# Designing an antibody Fv against a Pseudomonas SMI1/KNR4 family protein

Target, an SMI1/KNR4 family protein (residues unprefixed): MSRLEKLLSISGEPLALPDTLDARSRDLAGTRADELESLLLRRNGFYAFESALHVFATGATAPGSESSLQQWNAPELWRFEFPELEEAPVLFFAEDVFGVQFCLRQGQVHTFEPETGKFEYLADDLEGWAAEILADYKFLTGWPLANAWQALHGPLAQGQRLLPITGFAFGGAFAVENLRTGDAIEGMRYRGYIAQQMKGMAAGTVVKLTVS

Starting Fv (heavy chain H:, light chain L:, each numbered sequentially): VH: EVQLQQSGPELVQPGASVKISCKTSGYTFTNYIMHWVKQSHGKSLEWIGGIFPLPDLISYKQSFKDKATLTVDKSSSTAYMELNSLTSEDSAVYYCATDYKGYWGQGTLVTVSA VL: DILLTQSPAILSVSPGERVSFSCRASQSISYRLHWFQQRINGSPRLLIEYASTSASGIPSRFSGSGSGTDFTLTINSVESEDIADYYCQQTNEYPLTFGSGTKLEIK

Predicted complex (target, then binder):
Amino acid sequence: MSRLEKLLSISGEPLALPDTLDARSRDLAGTRADELESLLLRRNGFYAFESALHVFATGATAPGSESSLQQWNAPELWRFEFPELEEAPVLFFAEDVFGVQFCLRQGQVHTFEPETGKFEYLADDLEGWAAEILADYKFLTGWPLANAWQALHGPLAQGQRLLPITGFAFGGAFAVENLRTGDAIEGMRYRGYIAQQMKGMAAGTVVKLTVS
Amino acid sequence: EVQLQQSGPELVQPGASVKISCKTSGYTFTNYIMHWVKQSHGKSLEWIGGIFPLPDLISYKQSFKDKATLTVDKSSSTAYMELNSLTSEDSAVYYCATDYKGYWGQGTLVTVSA
Amino acid sequence: DILLTQSPAILSVSPGERVSFSCRASQSISYRLHWFQQRINGSPRLLIEYASTSASGIPSRFSGSGSGTDFTLTINSVESEDIADYYCQQTNEYPLTFGSGTKLEIK
Repeated sequence: MSRLEKLLSISGEPLALPDTLDARSRDLAGTRADELESLLLRRNGFYAFESALHVFATGATAPGSESSLQQWNAPELWRFEFPELEEAPVLFFAEDVFGVQFCLRQGQVHTFEPETGKFEYLADDLEGWAAEILADYKFLTGWPLANAWQALHGPLAQGQRLLPITGFAFGGAFAVENLRTGDAIEGMRYRGYIAQQMKGMAAGTVVKLTVS
Repeated sequence: EVQLQQSGPELVQPGASVKISCKTSGYTFTNYIMHWVKQSHGKSLEWIGGIFPLPDLISYKQSFKDKATLTVDKSSSTAYMELNSLTSEDSAVYYCATDYKGYWGQGTLVTVSA
Repeated sequence: DILLTQSPAILSVSPGERVSFSCRASQSISYRLHWFQQRINGSPRLLIEYASTSASGIPSRFSGSGSGTDFTLTINSVESEDIADYYCQQTNEYPLTFGSGTKLEIK
């Protein structure tokens, strides 16, 4: 059994009927386009690890449902907050419970941290990505905090992620007390906006630290 | 329920200073930039500056750099703007506005008497 | 500084008409353009954020479009409560700036 097959065997139901990638998603995915499409034809979007991992479905989704792969990667949704995303093709196909993204980039799988705008290599392909997820799901999906938070507050709704009250990059604790539910789109926009504002404040304006 | 409650109107003499408060509730104060905006009578909105409470970063429009001082009190979730050396050109309504879903305070009228 | 030019300065329309507000930026601001309504004696109220996303609780008759330098706010069917000044704001770079506003009047 491949690592992708094993991941699917412990994952939730498909979010949509099998479908193919549109032309833009294929262009952004590059050499991994056929591989991602094959995965989504087997299971078109899903949650795993008690909502901690979310893989986006391609194709049309019901009105008012969570974002499709195409919508999630649309320039106007949240990608505009990160100018570096226009330098080379990147397709975001999955996310952890905090909204850290998994993406196809440079023919590989990378993570993307929205609080910092940084990419980190994770795997050479989707089989490797599934292997990494299965080996280290606690850190790569955020399952321990997803489980603890949902035990206290009830199930996390579709389209919601657990967002830090105090950003992790600002020293916020990885603890239930530092988490709130928030809309996934708003979470990406907020963190992208803050990253751009901090860059702008550091680069061109008077910056004064206030100690309280 | 999100609230931004500003301090009341100020009638002051030229050369004085005023400190406007903006007390917030209903969201996580430290995670969002608080902006201050001036609206003179018959004029558009003018951004004065913003303060990001958690990292304690502050940015000012250049024309307000020596006029306004932004501070916060994290323990009371309150933002402050002090305007110094007031002149009649400083007479305006001043707003606080949070980046959290774009909420604004009710405004504070500052009148600098001749 | 990024200049936002709103046109026209005044719109006079009848109830039920479709109306559009224009905001043009002096340089590209991507999608970082927001629309506010200010009724007489009121505070600004966020209508549309990031060019096209409706704020919470905003009637569906309000919509926004555009990117780059040209942006439009549309009221599909104007109601009497929509009498207000409308401002665009950019958040692409500091200093943050506002347009000069468009006043909506009902005939």

All structures and binding outcomes here are computational predictions, and none has been measured.

## 1. H:I33L + H:D99S

H:Ile33, in CDR-H1, rests against the target's helical Ile194, Gln197 and Met201. H:Asp99, in CDR-H3, hydrogen-bonds to Tyr193.

For this candidate, predicted binding strength shrinks sharply, so the starting design remains the reference. No reliable complex emerges. Leucine's different branching may fit the helix poorly, or serine may fall short of Tyr193.

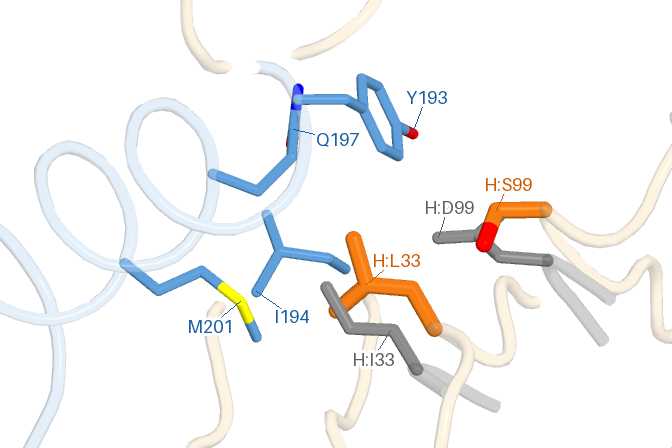
H:I33L + H:D99S near Tyr193, Ile194, Gln197 and Met201, with old side chains gray, new ones orange and target residues blue. The close-ups each come from a single predicted structure, whose polar contacts are dashed; a bond that most other predictions lack is treated as absent in the text.

## 2. H:N31M + H:L57R

H:Asn31 hydrogen-bonds to the Ile165 backbone and, through its own backbone, to Tyr190. H:Leu57, in CDR-H2, contacts Met198, Met201 and Val207.

This pair is predicted to enhance affinity greatly and becomes the reference. H:Met31 keeps the Tyr190 bond and lies against Ile165, Arg180 and Tyr190. H:Arg57 meets both methionines and Ala202. Long, flexible side chains plausibly cover these largely nonpolar patches well.

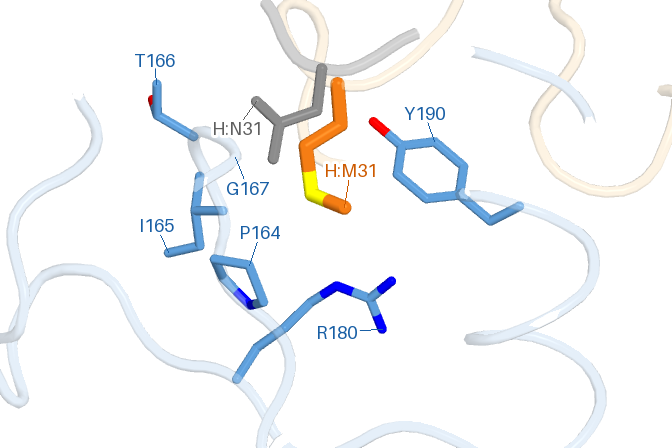
H:N31M near Ile165, Thr166, Arg180 and Tyr190.

## 3. H:D99G + H:K101R + L:S30R

H:Asp99 bonds to Tyr193, while H:Lys101 only grazes Glu186 and L:Ser30, in CDR-L1, grazes Phe80.

Predicted affinity goes down steeply, and the reference stands. H:Arg101 forms a salt bridge with Glu186 and L:Arg30 with Glu86, but H:Gly99 hardly reaches Tyr193. Exposed salt bridges probably cannot repay that lost bond and weakened light-chain packing.

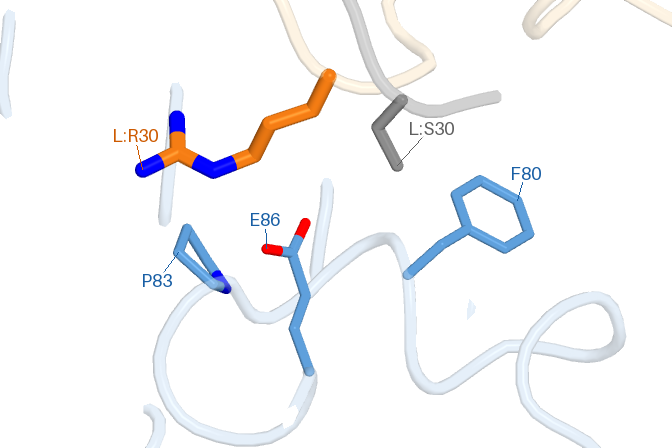
L:S30R near Phe80, Pro83 and Glu86.

## 4. H:Y32G + H:F52I + H:P55R

H:Tyr32 contacts Tyr190 and hydrogen-bonds to Arg180. In CDR-H2, H:Phe52 covers Ile194, Met198 and Met201, and H:Pro55 touches Phe170 and Met198.

When these mutations enter the reference, modelled binding declines severely, so they are dropped. The complex cannot be placed with confidence. Removing both aromatic rings likely strips away important nonpolar surface.

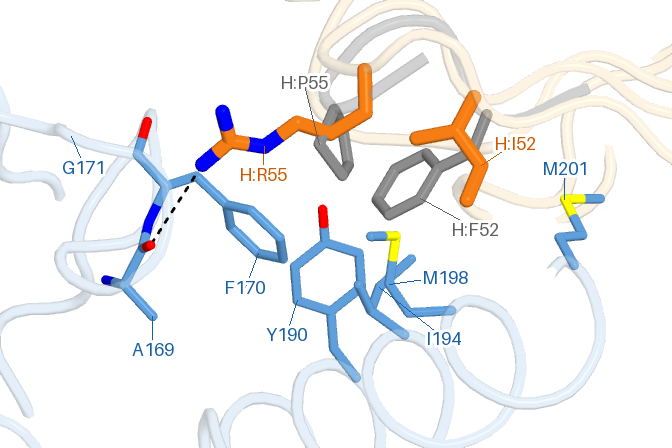
H:F52I + H:P55R near Phe170, Ile194, Met198 and Met201.

## 5. H:S59G + L:Y50D

H:Ser59 bonds to the Gly200 backbone and touches Met201. L:Tyr50, in CDR-L2, lies against Phe80, Glu81 and Arg189, hydrogen-bonding to Glu81.

The reference is expected to remain the better binder. The Fv repositions, H:Gly59 only skims the target, and L:Asp50 has no lasting contact. Aspartate lacks the ring and may be repelled by Glu81.

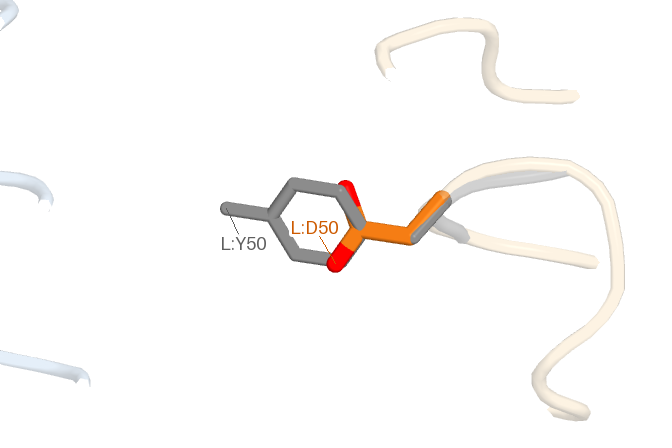
L:Y50D, with the old binder laid onto the new pose and no target residue near enough to draw.

## 6. H:F52L + H:I58W + L:S30F

H:Phe52 covers Ile194, Met198 and Met201. H:Ile58 makes a backbone-to-backbone hydrogen bond with Ala202, and L:Ser30 brushes Phe80.

Computed binding strength shrinks markedly, leaving the reference unchanged. H:Trp58 keeps the bond and adds contact along Ala202 to Gly204, while L:Phe30 stays peripheral. H:Leu52 loses Met201, suggesting that leucine fills this site less well, though tryptophan's bulk could also matter.

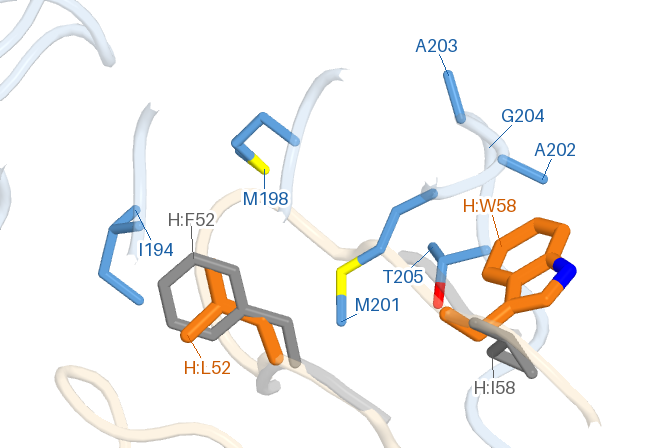
H:I58W + H:F52L near Ile194, Met198, Met201 and Ala202 to Thr205.

## 7. H:T28S + H:R57L + H:I58H

H:Thr28 grazes Ile165, H:Arg57 contacts Met198, Met201 and Ala202, and H:Ile58 bonds to the Ala202 backbone.

This candidate is predicted to enhance affinity and becomes the reference. H:Ser28 remains marginal. The restored H:Leu57 adds Ala203, and H:His58 keeps the backbone bond while touching Gly204. H:Met31 moves its side chain to Thr166 and Phe170. A closer fit to the small residues of the Ala202 loop may explain the gain.

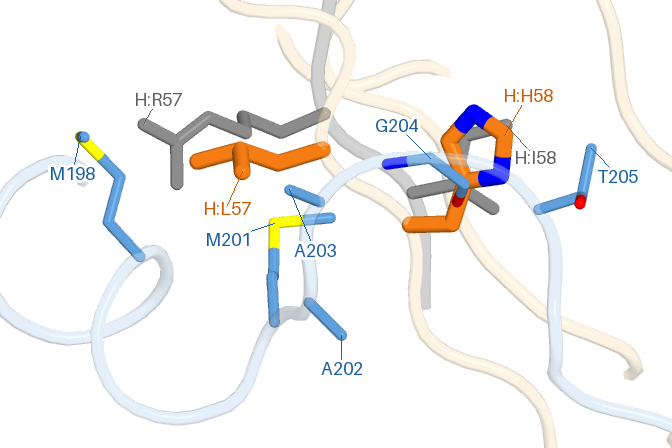
H:R57L + H:I58H near Met198, Met201 and Ala202 to Gly204.

## 8. H:G50K + H:L57V + L:Y94D

H:Gly50 skims Met201, and H:Leu57 spans Met198 and Met201 to Ala203. L:Tyr94, in CDR-L3, bonds to Gln197 and covers Gly200 and Met201.

Predicted affinity goes down, and the reference is kept. In an altered binding position, H:Lys50 bonds to Gln197, but H:Val57 retains only Met201 and L:Asp94 scarcely meets Gln197. The shorter side chains probably leave the methionine patch poorly covered.

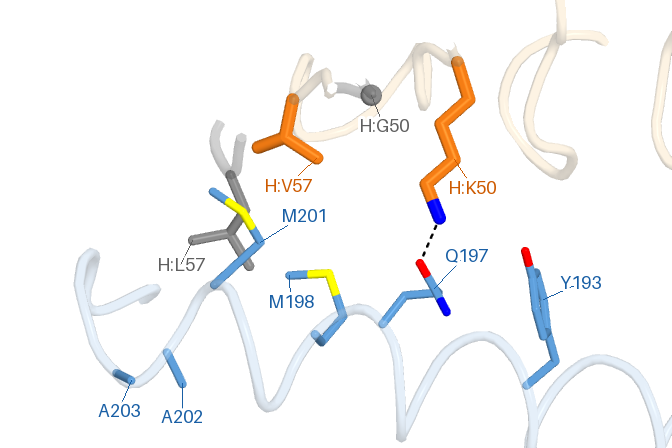
H:L57V + H:G50K near Gln197, Met198, Met201 and Ala202.

## 9. H:Y32M + L:Y31E + L:Y50K

H:Tyr32 rests on Tyr190, L:Tyr31 on Glu76 and Phe80, and L:Tyr50 on Phe80, Glu81 and Arg189.

With these mutations, modelled binding declines drastically, and none is kept. No dependable arrangement is found. Losing the rings is a likely cause, and the new charges could be repelled: L:Glu31 by Glu76, L:Lys50 by Arg189.

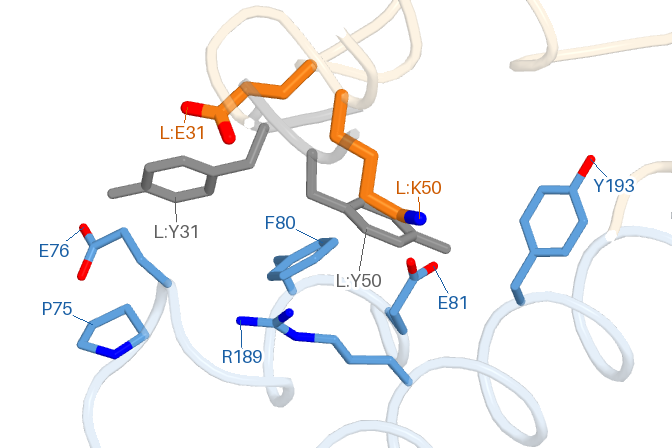
L:Y50K + L:Y31E near Glu76, Phe80, Glu81 and Arg189.

## 10. H:T30Q + H:L54A + H:P55K

H:Thr30 has no consistent partner, while H:Leu54 and H:Pro55 both touch Phe170.

The reference is expected to be outperformed, and this candidate replaces it. H:Gln30 hydrogen-bonds to Thr166. H:Ala54 largely withdraws from Phe170, but H:Lys55 lies against it, presumably through its hydrocarbon stem. Glutamine's added reach may supply the gain, even as H:Ser59 loses its Gly200 bond.

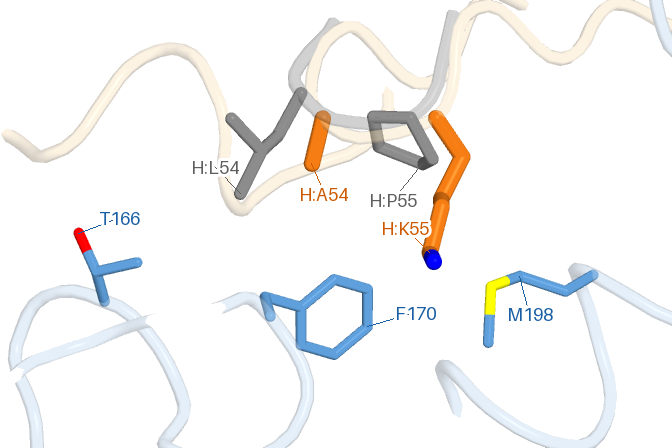
H:P55K + H:L54A near Thr166, Phe170 and Met198.

## 11. H:Y32E + L:Y50F + L:L96I

H:Tyr32 contacts Tyr190. L:Tyr50 contacts Phe80 and Arg189 and bonds to Glu81, while L:Leu96 grazes Gln197.

Predicted binding strength shrinks greatly, so the reference stays. H:Glu32 hardly meets Tyr190, and L:Ile96 remains marginal. L:Phe50 keeps Phe80 and Glu81 and reaches Tyr193, but loses Arg189 and cannot make the hydrogen bond. The missing hydroxyl, the missing H:Tyr32 ring, or both may be responsible.

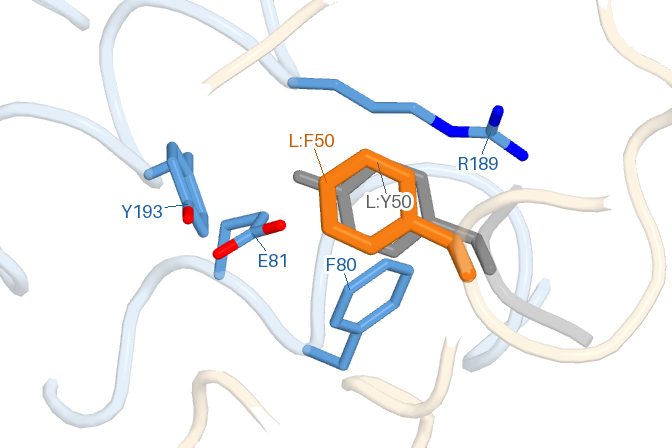
L:Y50F near Phe80, Glu81, Arg189 and Tyr193.

## 12. H:D56G + L:Y31P

H:Asp56 skirts Ala202 to Gly204, and L:Tyr31 lies against Glu76 and Phe80.

This pair is predicted to reduce affinity substantially and is discarded. H:Gly56 has no stable contact, L:Pro31 keeps only Phe80, and the L:Thr91 backbone bond to Gln197 disappears. Beyond removing side-chain surface, glycine may loosen CDR-H2 and proline may distort CDR-L1.

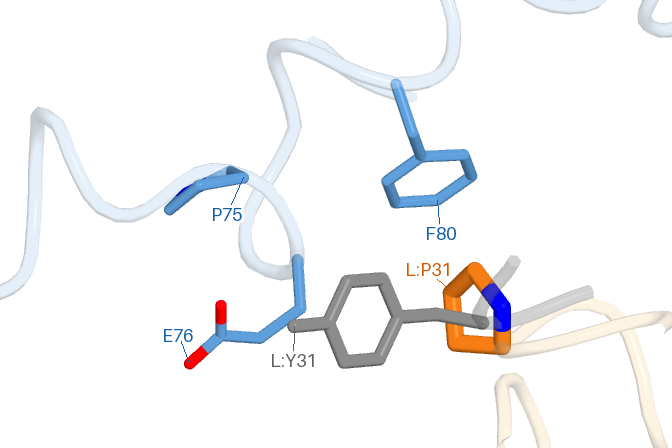
L:Y31P near Pro75, Glu76 and Phe80.

## 13. H:K55Y + L:Y50I

H:Lys55 touches Phe170, and L:Tyr50 engages Phe80, Glu81 and Arg189.

Predicted affinity goes far down, and the reference holds. H:Tyr55 adds Met198, but L:Ile50 keeps only Phe80, and the Fv settles differently, with H:Ile33 leaving Ile194. Isoleucine cannot supply tyrosine's polar interaction, a plausible cause, although the bulkier H:Tyr55 may contribute.

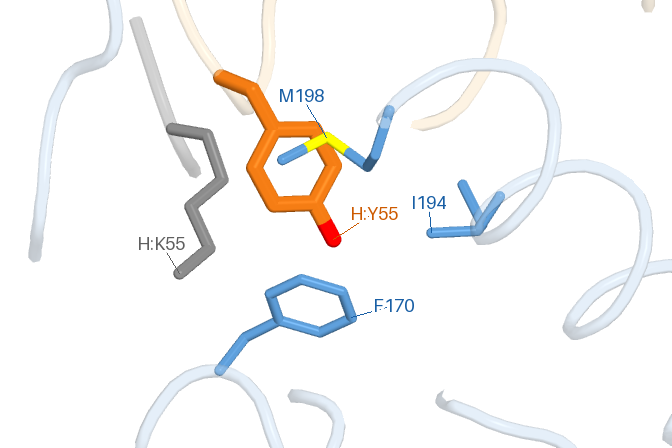
H:K55Y near Phe170, Ile194 and Met198.

## 14. H:F52Y + H:S59R + L:L96V

H:Phe52 sits among Phe170, Ile194, Met198 and Met201. H:Ser59 touches Met201, and L:Leu96 brushes Gln197.

On introducing these mutations, computed binding declines sharply, and the reference is retained. The Fv moves: H:Tyr52 keeps only Ile194, H:Arg59 bonds to Gln197, and L:Val96 loses touch. A hydroxyl may be unwelcome in this hydrophobic cluster, or the arginine may displace the loop.

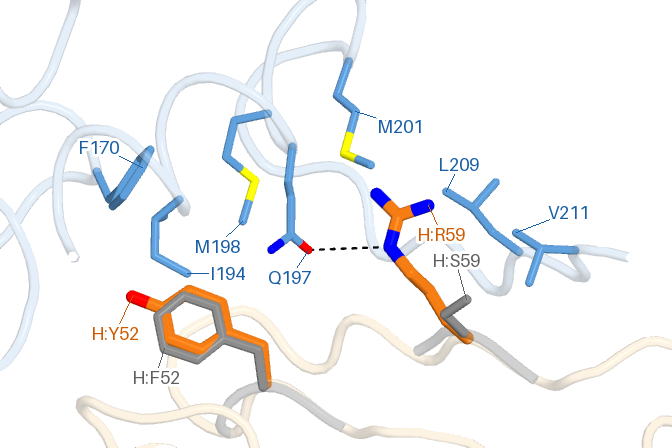
H:F52Y + H:S59R near Phe170, Ile194, Gln197, Met198 and Met201, with the old binder laid onto the new pose.

## What the predictions favor

Candidate 10 is the best overall, with a confidently modelled interface and far stronger predicted binding than the start. It carries H:T28S + H:T30Q + H:N31M + H:L54A + H:P55K + H:I58H.

Final sequence: VH: EVQLQQSGPELVQPGASVKISCKTSGYSFQMYIMHWVKQSHGKSLEWIGGIFPAKDLHSYKQSFKDKATLTVDKSSSTAYMELNSLTSEDSAVYYCATDYKGYWGQGTLVTVSA VL: DILLTQSPAILSVSPGERVSFSCRASQSISYRLHWFQQRINGSPRLLIEYASTSASGIPSRFSGSGSGTDFTLTINSVESEDIADYYCQQTNEYPLTFGSGTKLEIK

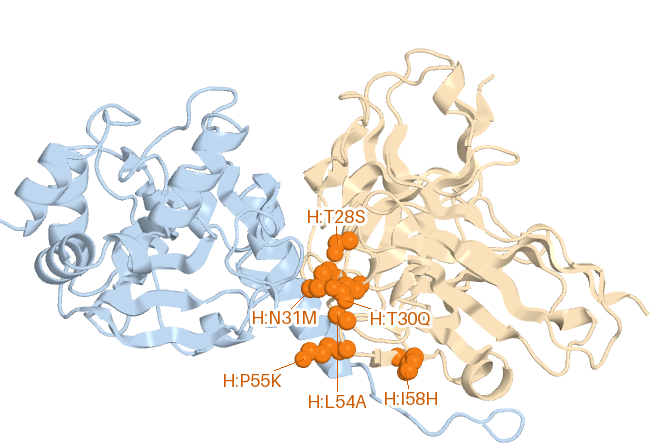
The final complex, with the target pale blue, the binder pale orange and side chains that differ from the start as orange spheres.

Mutations were always combined, so individual roles remain inferences. The predictions favor nonpolar cover for the target's Phe170, Ile194, Met198 and Met201, supplied by H:Ile33, H:Phe52 and H:Leu57. Along the Tyr190 to Gln197 helix, they favor a ring at H:Tyr32 and hydrogen-bonding side chains at H:Asp99 and L:Tyr94. Around Phe80 and Glu81, they favor the aromatic L:Tyr31 and L:Tyr50, the latter with its hydroxyl, alongside the L:Arg32 salt bridge.

The predicted gains come at the heavy chain's edges: polar H:Gln30 reaching Thr166, flexible H:Met31 and H:Lys55 against Phe170, and H:His58 bonding through its backbone to Ala202. Avoid replacing the contacting aromatics, even conservatively, shortening H:Asp99 or H:Leu57, or trading central contacts for peripheral salt bridges.